A tyrosine on a helix of the target, flanked by a methionine and other nonpolar side chains, marked the site, which also included arginines and glutamates. The target was the glucitol/sorbitol-specific IIA component of the phosphotransferase system (PTS) from Negativicutes, and the binder was a nanobody. Every structure described here, and every gain, loss or lack of change, was estimated by computation rather than measured.

Target sequence: MIIVKYRVAFTAIGDFALQLLQTRGSLIIFDKDVPYAYENMVLSHTKGDLKEDVAPGDTVLIAEREYTVARVGADANKNLRTHGHATLLFAESDDSEELRPGEILLTGARFPRIMVGDLLEIF

Starting nanobody: QLQLVESGGGLVQAGGSLRLSCTASGSTFLMGWFRQGPGKEREFVAYILVDLGSTYYADSVKGRFTISRDNAKNTLYLQMNSLKSEDTAVYYCAASRPRGIFFDVWGKGTRVTVSS

Predicted complex (target, then binder):
Amino acid sequence: MIIVKYRVAFTAIGDFALQLLQTRGSLIIFDKDVPYAYENMVLSHTKGDLKEDVAPGDTVLIAEREYTVARVGADANKNLRTHGHATLLFAESDDSEELRPGEILLTGARFPRIMVGDLLEIF
Amino acid sequence: QLQLVESGGGLVQAGGSLRLSCTASGSTFLMGWFRQGPGKEREFVAYILVDLGSTYYADSVKGRFTISRDNAKNTLYLQMNSLKSEDTAVYYCAASRPRGIFFDVWGKGTRVTVSS
Repeated sequence: MIIVKYRVAFTAIGDFALQLLQTRGSLIIFDKDVPYAYENMVLSHTKGDLKEDVAPGDTVLIAEREYTVARVGADANKNLRTHGHATLLFAESDDSEELRPGEILLTGARFPRIMVGDLLEIF
Repeated sequence: QLQLVESGGGLVQAGGSLRLSCTASGSTFLMGWFRQGPGKEREFVAYILVDLGSTYYADSVKGRFTISRDNAKNTLYLQMNSLKSEDTAVYYCAASRPRGIFFDVWGKGTRVTVSS
């Protein structure tokens, strides 16, 4: 039985968000109330309800592309529940660099290609 | 360990210009300026993405302020033109470390006073 932990749709793409993905391998998501200073660096999404904590081994689908959760920062689940806020880091493999509290490390082969209306889902 | 030191604040007449500087002691991903006027909350002014060179400005300063960076000196600048009395504030340099996304390092600020 697969339980959907989180399911949201992207509603806006900040002007620099996809550039940051390509250059730094990171993607910042927020549901709303993103501070004005950060609007251009984030992907906005619909409000979600995180039914279970995100944990290592979970599957994340982003615009139909599959990733595996390797590590979860200490504040990531709280931030996700509060404002749908997380920093998703994309890597080919789990690296040794220390994770910041709001970060979630994902492993997968390629960066997602995201458009407004695409889904982010966590199982 | 990353430290930011601002300079260039002072008293200037309305319509005048001033250039602020901020030197970083280490590598950064994002650098920017915030300000806090008398009795106001701290507000965003401008930022630059260090690697891309992309810039973003608050609407209140667009067209009047220019953010730039000298990569060799690891120094951020804010050229402030056409200054108005509402630009009076303490200006703070802020930065994110590599892998940082939000401004998590702050300078002590430099005061700008615009007289009418």

Numbering runs sequentially along each chain, not by an antibody scheme. Each step mutated the working design, the best nanobody so far. Mutated residues always belong to the binder, and the residues they touch to the target.

The first step changed isoleucine 101, which rested against target Ile28, to alanine. The calculation disfavored it, and isoleucine stayed. No reliable pose emerged, but trimming a branched side chain to a methyl group probably cost nonpolar contact.

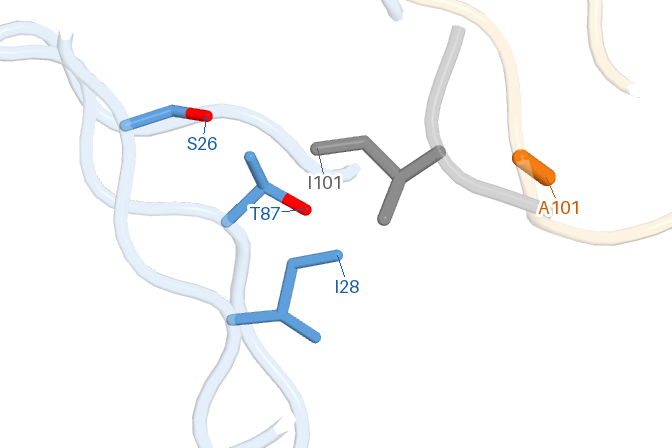
Isoleucine 101 (old side chain, gray) to alanine (new side chain, orange), with target Ser26, Ile28 and Thr87 in blue. Each close-up shows one of several predicted models, with close polar atoms joined by dashes; only those that persist from model to model count as bonds in the text.

Step 2 combined arginine 97 to glutamine, arginine 99 to lysine and phenylalanine 102 to leucine. Arg97 had grazed target Arg100, Arg99 had formed salt bridges with Glu97 and Glu103, and Phe102 had lain against Phe30, Tyr38 and His85. The set was predicted to be very harmful and was dropped. The model could not place this variant with confidence, and no single mutation could be blamed.

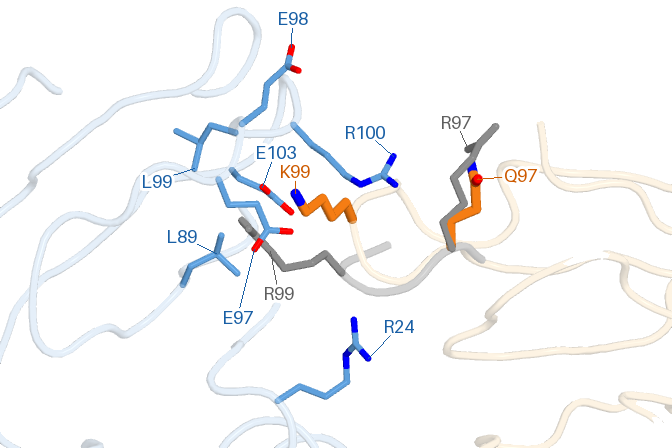
Arginine 99 to lysine and arginine 97 to glutamine, overlaid on the earlier pose beside target Glu97, Arg100 and Glu103.

Step 3 changed tyrosine 47 to valine, phenylalanine 103 to aspartate and aspartate 104 to serine. Tyr47 had touched target Phe16 and Met41, Phe103 had met Tyr38 through packing and a backbone hydrogen bond, and Asp104 had lacked a steady partner. By the model, the variant was much less likely to bind, and it was discarded. Its pose was uncertain; removing aromatic rings plausibly left nonpolar target surface uncovered.

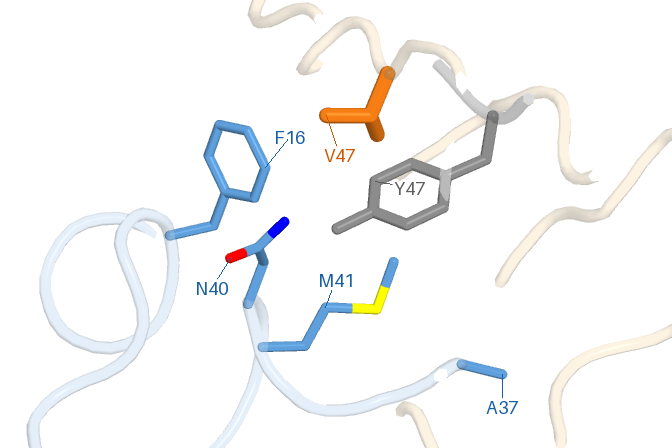
Tyrosine 47 to valine, with target Phe16, Ala37, Asn40 and Met41.

Step 4 paired arginine 97 to tyrosine with isoleucine 101 to alanine. The arginine had only brushed target Arg100, while the isoleucine had contacted Ile28. The calculation favored the pair, which entered the working design. Tyr97 lay against Arg100, and Ala101 had no steady contact. Binder Phe102 gained Ile28 and Val42, although Phe103 lost its backbone hydrogen bond. Comparison with step 1 pointed to the tyrosine, whose ring probably made a better neighbor for an arginine than another positive charge did.

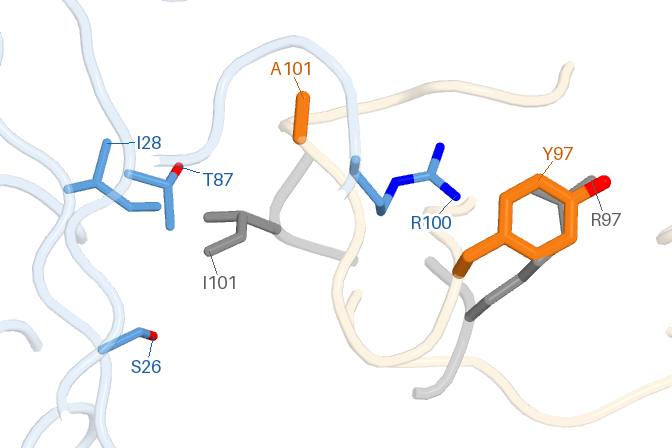
Isoleucine 101 to alanine and arginine 97 to tyrosine, with target Ile28 and Arg100.

Step 5 changed phenylalanine 102 to leucine. The ring had sat among target Ile28, Phe30, Tyr38, Met41, Val42 and His85. The mutation was strongly disfavored by the calculation and was not kept. No dependable pose resulted; with these binder neighbors, the smaller leucine may have filled the pocket poorly.

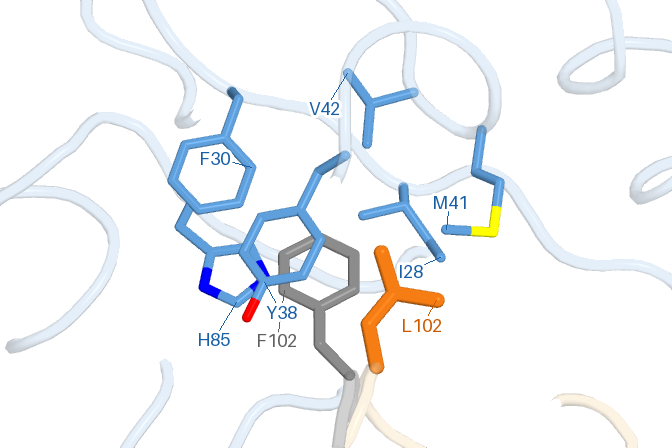
Phenylalanine 102 to leucine, among target Ile28, Phe30, Tyr38 and His85.

Step 6 joined phenylalanine 102 to leucine, in that same pocket, with leucine 30 to valine, at a position touching target Met41. The combination was predicted to be harmful and was set aside. Val30 kept Met41, Leu102 reached only Ile28, Tyr38 and Met41, and binder Tyr56 lost Asn40. The penalty was milder than in step 5, suggesting that valine helped accommodate Leu102.

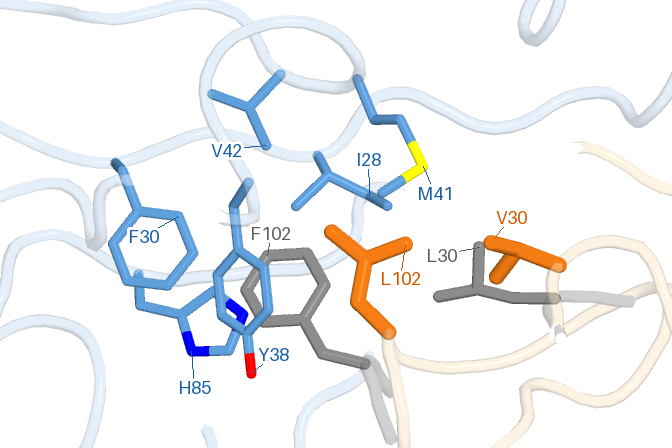
Phenylalanine 102 to leucine and leucine 30 to valine, with target Ile28, Tyr38 and Met41.

Step 7 repeated leucine 30 to valine and phenylalanine 102 to leucine, adding glycine 100 to serine. The glycine had scarcely reached target Arg100. This variant was more likely to bind, by the model, and all three mutations were carried forward. Val30 touched Met41, Leu102 touched Ile28 and Tyr38, and Ser100 skimmed Leu20 and Ile28. Elsewhere, binder Thr28 gained a backbone hydrogen bond to Arg24, Tyr47 a hydrogen bond to Asn40, and Leu52 contact with Gln19. Binder Tyr56 lost Asn40, and Arg99 lost its bonds to Glu103 and the Glu98 backbone.

Only the serine distinguished this variant from that of step 6. Its faint contacts did not explain the gain, but serine is less flexible than glycine and may have steadied the loop.

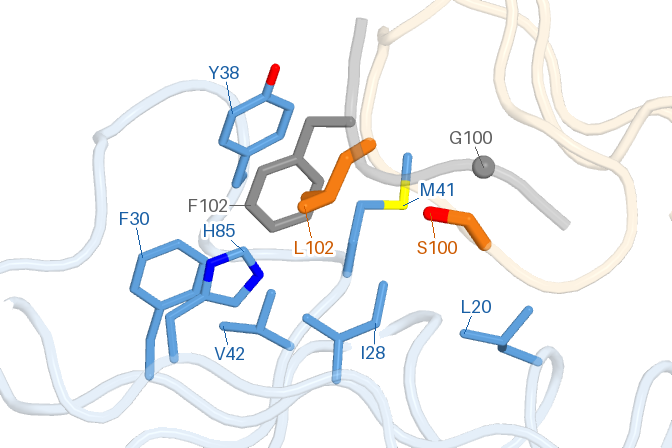
Phenylalanine 102 to leucine and glycine 100 to serine, with target Leu20, Ile28 and Tyr38.

Step 8 changed aspartate 51 to arginine, tyrosine 56 to threonine and phenylalanine 103 to aspartate. Asp51 had formed a hydrogen bond with target Thr23 and a salt bridge with Arg24, Tyr56 had hydrogen-bonded to Tyr36, and Phe103 had held Tyr38 by ring and backbone. The calculation heavily disfavored the set, which was dropped. No trustworthy pose remained; repulsion between Arg51 and target Arg24 was one possible cause.

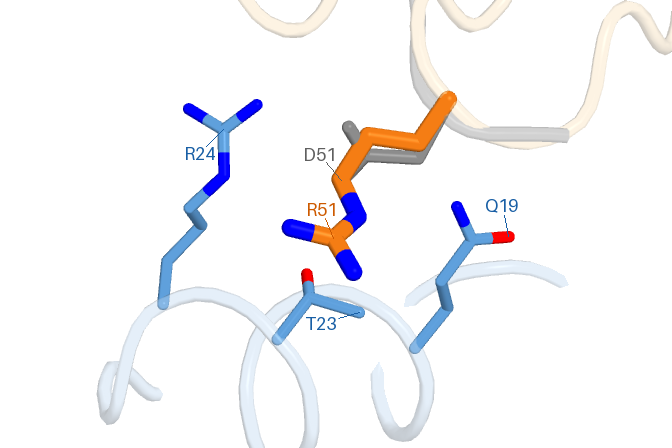
Aspartate 51 to arginine, overlaid on the earlier pose beside target Gln19, Thr23 and Arg24.

Step 9 changed valine 30 to leucine, serine 100 to tyrosine and alanine 101 to isoleucine. Val30 and Ala101 had both rested on target Met41, while Ser100 had grazed Leu20 and Ile28. Predicted to be very harmful, the mutations were discarded. The pose was unresolved, but each added bulk, so crowding was plausible.

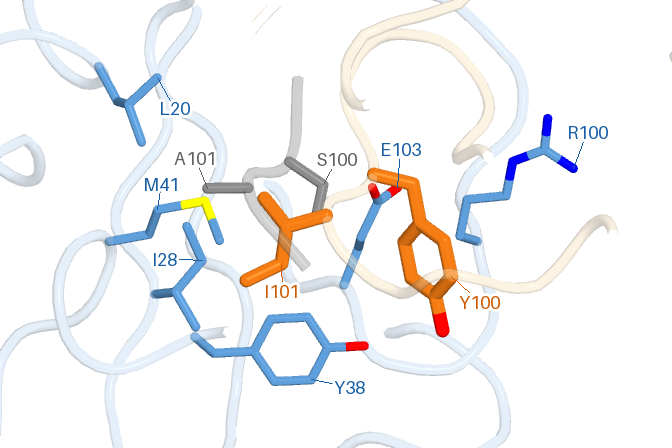
Alanine 101 to isoleucine and serine 100 to tyrosine, with target Leu20, Ile28 and Met41.

Step 10 changed phenylalanine 29 to tryptophan, serine 54 to threonine and tyrosine 97 to serine. Phe29 had lain against target Leu20 and Arg24, Ser54 against Phe16, and Tyr97 against Arg100. The model judged binding much less likely, and the working design stood. Without a reliable pose, loss of the tyrosine ring could not be separated from enlargement at the other positions.

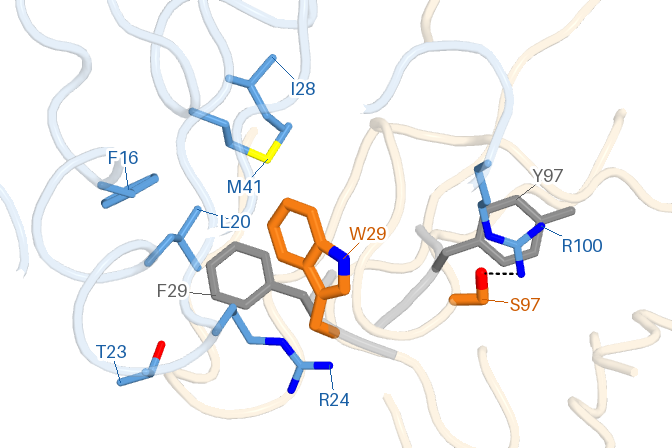
Phenylalanine 29 to tryptophan and tyrosine 97 to serine, with target Leu20, Arg24 and Arg100.

Step 11 changed leucine 52 to tyrosine, tyrosine 97 to arginine and alanine 101 to isoleucine. The old residues had touched target Gln19, Arg100 and Met41, respectively. This set was strongly disfavored by the calculation and abandoned. The variant found no clear placement; returning a positive charge beside target Arg100 may have contributed.

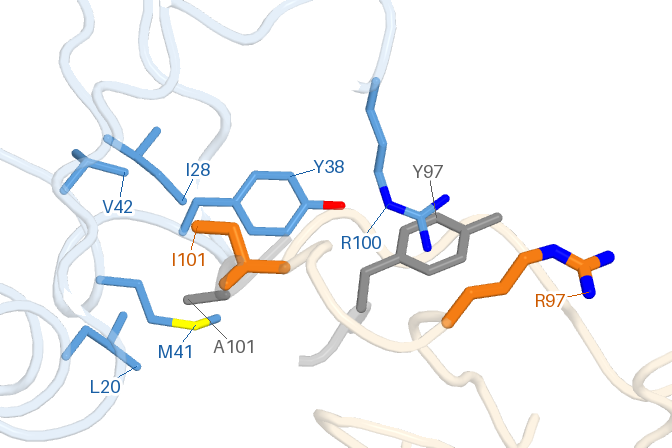
Alanine 101 to isoleucine and tyrosine 97 to arginine, with target Ile28, Met41 and Arg100.

Step 12 changed leucine 52 to histidine, tyrosine 97 to aspartate and arginine 99 to phenylalanine. Leu52 had contacted target Gln19, and Tyr97 had contacted Arg100. Arg99 had lain along Leu89, with a backbone hydrogen bond to Ser26 and a salt bridge to Glu97. The predicted harm was large, and nothing was kept. The pose was uncertain, though phenylalanine could not have preserved the salt bridge.

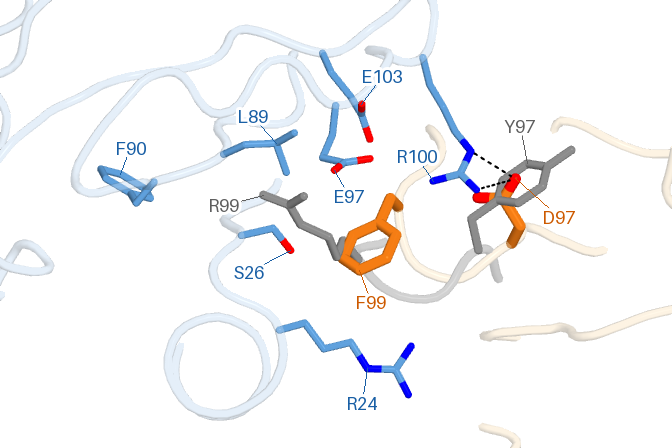
Arginine 99 to phenylalanine and tyrosine 97 to aspartate, with target Leu89, Glu97 and Arg100.

Step 13 changed serine 54, which sat against target Phe16, to asparagine. The calculation strongly disfavored it, so serine remained. Asn54 still touched Phe16, and binder Arg99 regained its bonds to Glu103 and the Glu98 backbone. However, binder Tyr47 lost its hydrogen bond to Asn40, and Leu102 lost Ile28. The larger side chain may have shifted the whole nanobody.

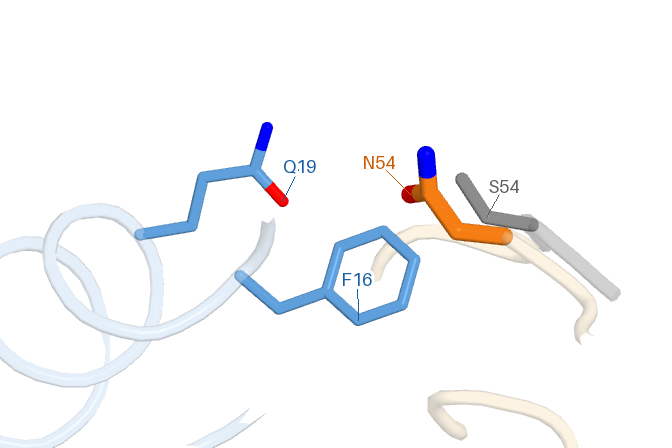
Serine 54 to asparagine, with target Phe16 and Gln19.

Step 14 changed serine 100 to aspartate and leucine 102 to aspartate. Ser100 had lightly met target Leu20 and Ile28, and Leu102 had nestled against Ile28 and Tyr38. By the model, the variant was far less likely to bind, and it was dropped. Asp100 hydrogen-bonded to Thr87 and Asp102 to His85, while binder Arg99 recovered Glu98 and Glu103. These polar bonds probably could not repay the cost of stripping water from carboxylates in a largely nonpolar region.

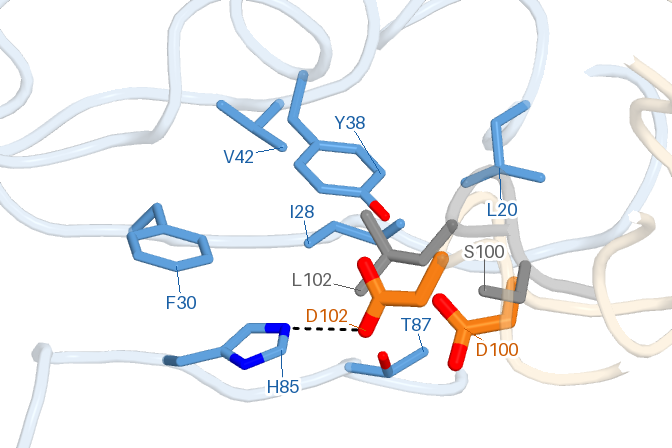
Leucine 102 and serine 100 to aspartate, with target Ile28, Tyr38, His85 and Thr87.

Step 15 changed leucine 52 to phenylalanine and tyrosine 97 to tryptophan, at positions touching target Gln19 and Arg100, respectively. The pair was predicted to be harmful and was not retained. Phe52 covered Gln19 and Thr23, Trp97 still lay on Arg100, and binder Arg99 regained Glu103. The contacts did not explain the decline.

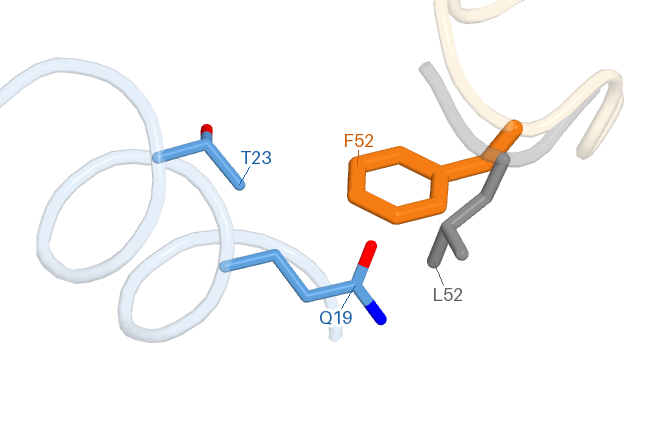
Leucine 52 to phenylalanine, with target Gln19 and Thr23.

Step 16 changed leucine 102 to phenylalanine and phenylalanine 103 to isoleucine. Both old residues had pressed against target Tyr38, and Leu102 also against Ile28. The calculation disfavored this variant by a wide margin, leaving the working design unchanged. Phe102 reached Ile28, Phe30, Tyr38 and His85, but Ile103 kept only the backbone hydrogen bond to Tyr38, and binder Tyr47 lost its bond to Asn40. A fuller pocket apparently did not offset those losses.

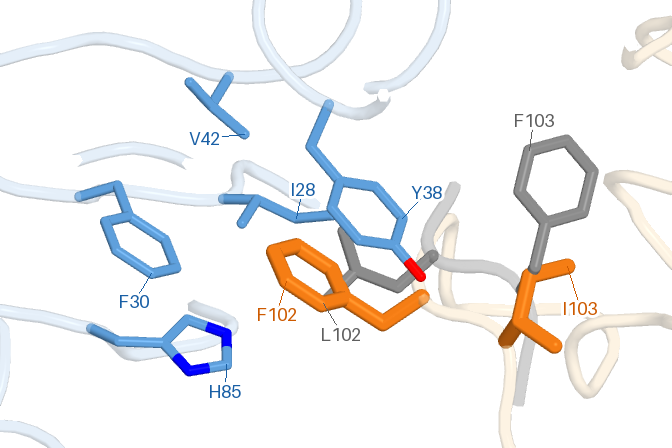
Leucine 102 to phenylalanine and phenylalanine 103 to isoleucine, with target Ile28, Phe30, Tyr38 and His85.

Step 17 changed tyrosine 97 to glycine and serine 100 to tyrosine. Tyr97 had leaned on target Arg100, and Ser100 had brushed Leu20 and Ile28. Binding became much less likely, by the model, and the pair was rejected. No settled pose emerged; either the lost ring or the added bulk could have disturbed the loop.

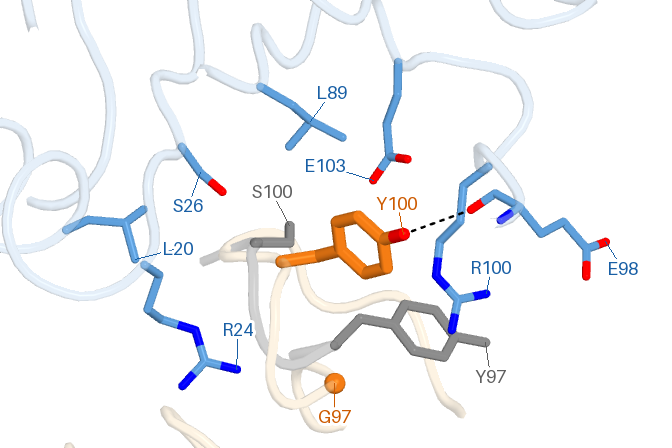
Serine 100 to tyrosine and tyrosine 97 to glycine, with target Leu20, Arg24 and Arg100.

Step 18 changed phenylalanine 29 to tryptophan, tyrosine 97 to glutamine and arginine 99 to histidine. Phe29 had touched target Leu20 and Arg24, Tyr97 had touched Arg100, and Arg99 had engaged Ser26, Leu89 and Glu97. The set was predicted to be very harmful and was discarded. The complex could not be modelled reliably, but histidine, short and mostly uncharged, was unlikely to replace the arginine's salt bridge.

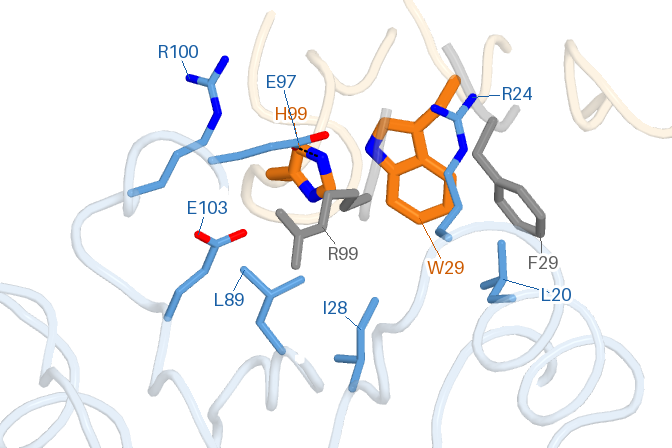
Arginine 99 to histidine and phenylalanine 29 to tryptophan, with target Leu20, Arg24, Leu89 and Glu97.

Step 19 changed leucine 52, which lay against target Gln19, to serine. The mutation was predicted to be helpful and was kept. Ser52 formed a hydrogen bond with Gln19, suggesting that a small hydroxyl suited this polar amide better than a hydrocarbon did.

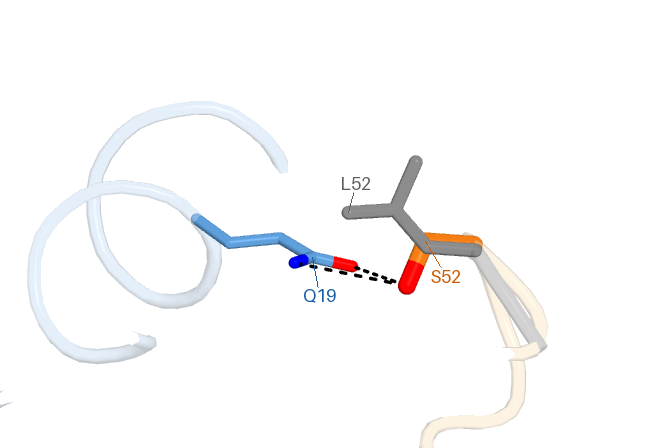
Leucine 52 to serine, with target Gln19.

The design from step 19 was the best overall, strongly favored by the calculation over the start, and its interface was predicted with confidence. It carried leucine 30 to valine, leucine 52 to serine, arginine 97 to tyrosine, glycine 100 to serine, isoleucine 101 to alanine and phenylalanine 102 to leucine.

Final nanobody: QLQLVESGGGLVQAGGSLRLSCTASGSTFVMGWFRQGPGKEREFVAYILVDSGSTYYADSVKGRFTISRDNAKNTLYLQMNSLKSEDTAVYYCAASYPRSALFDVWGKGTRVTVSS

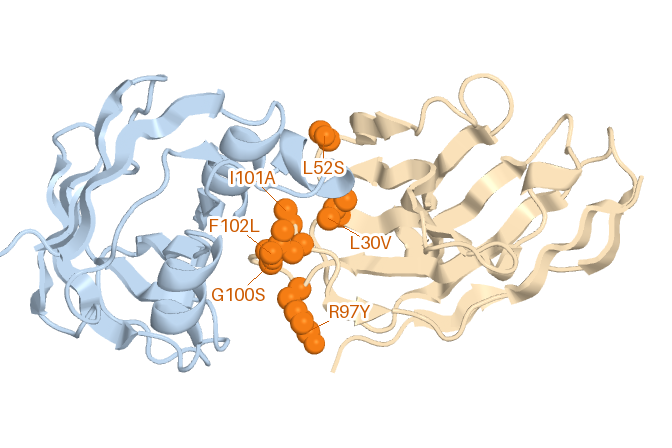
The final complex, with the target pale blue, the binder pale orange and side chains that differ from the start as orange spheres.

The predictions favored a binder that covered the target's nonpolar surface, with Leu102 and Phe103 against target Tyr38, Val30, Tyr47 and Ala101 around target Met41, and Phe29 on target Leu20. Around that core they favored matched partners: binder Asp51 for target Arg24, Arg99 for Glu97 and Glu103, Tyr97 for Arg100, and Ser52 for Gln19. The clearest evidence supported tyrosine at binder position 97 and serine at 52, 54 and 100. Leucine at 102 was favored only alongside Val30 and Ser100, and alanine at 101 only alongside Tyr97. The predictions argued against asparagine at 54 and, with less certain blame, against combinations that enlarged positions 29, 52 or 100, placed aspartate at 100, 102 or 103, or removed the salt-bridging residues.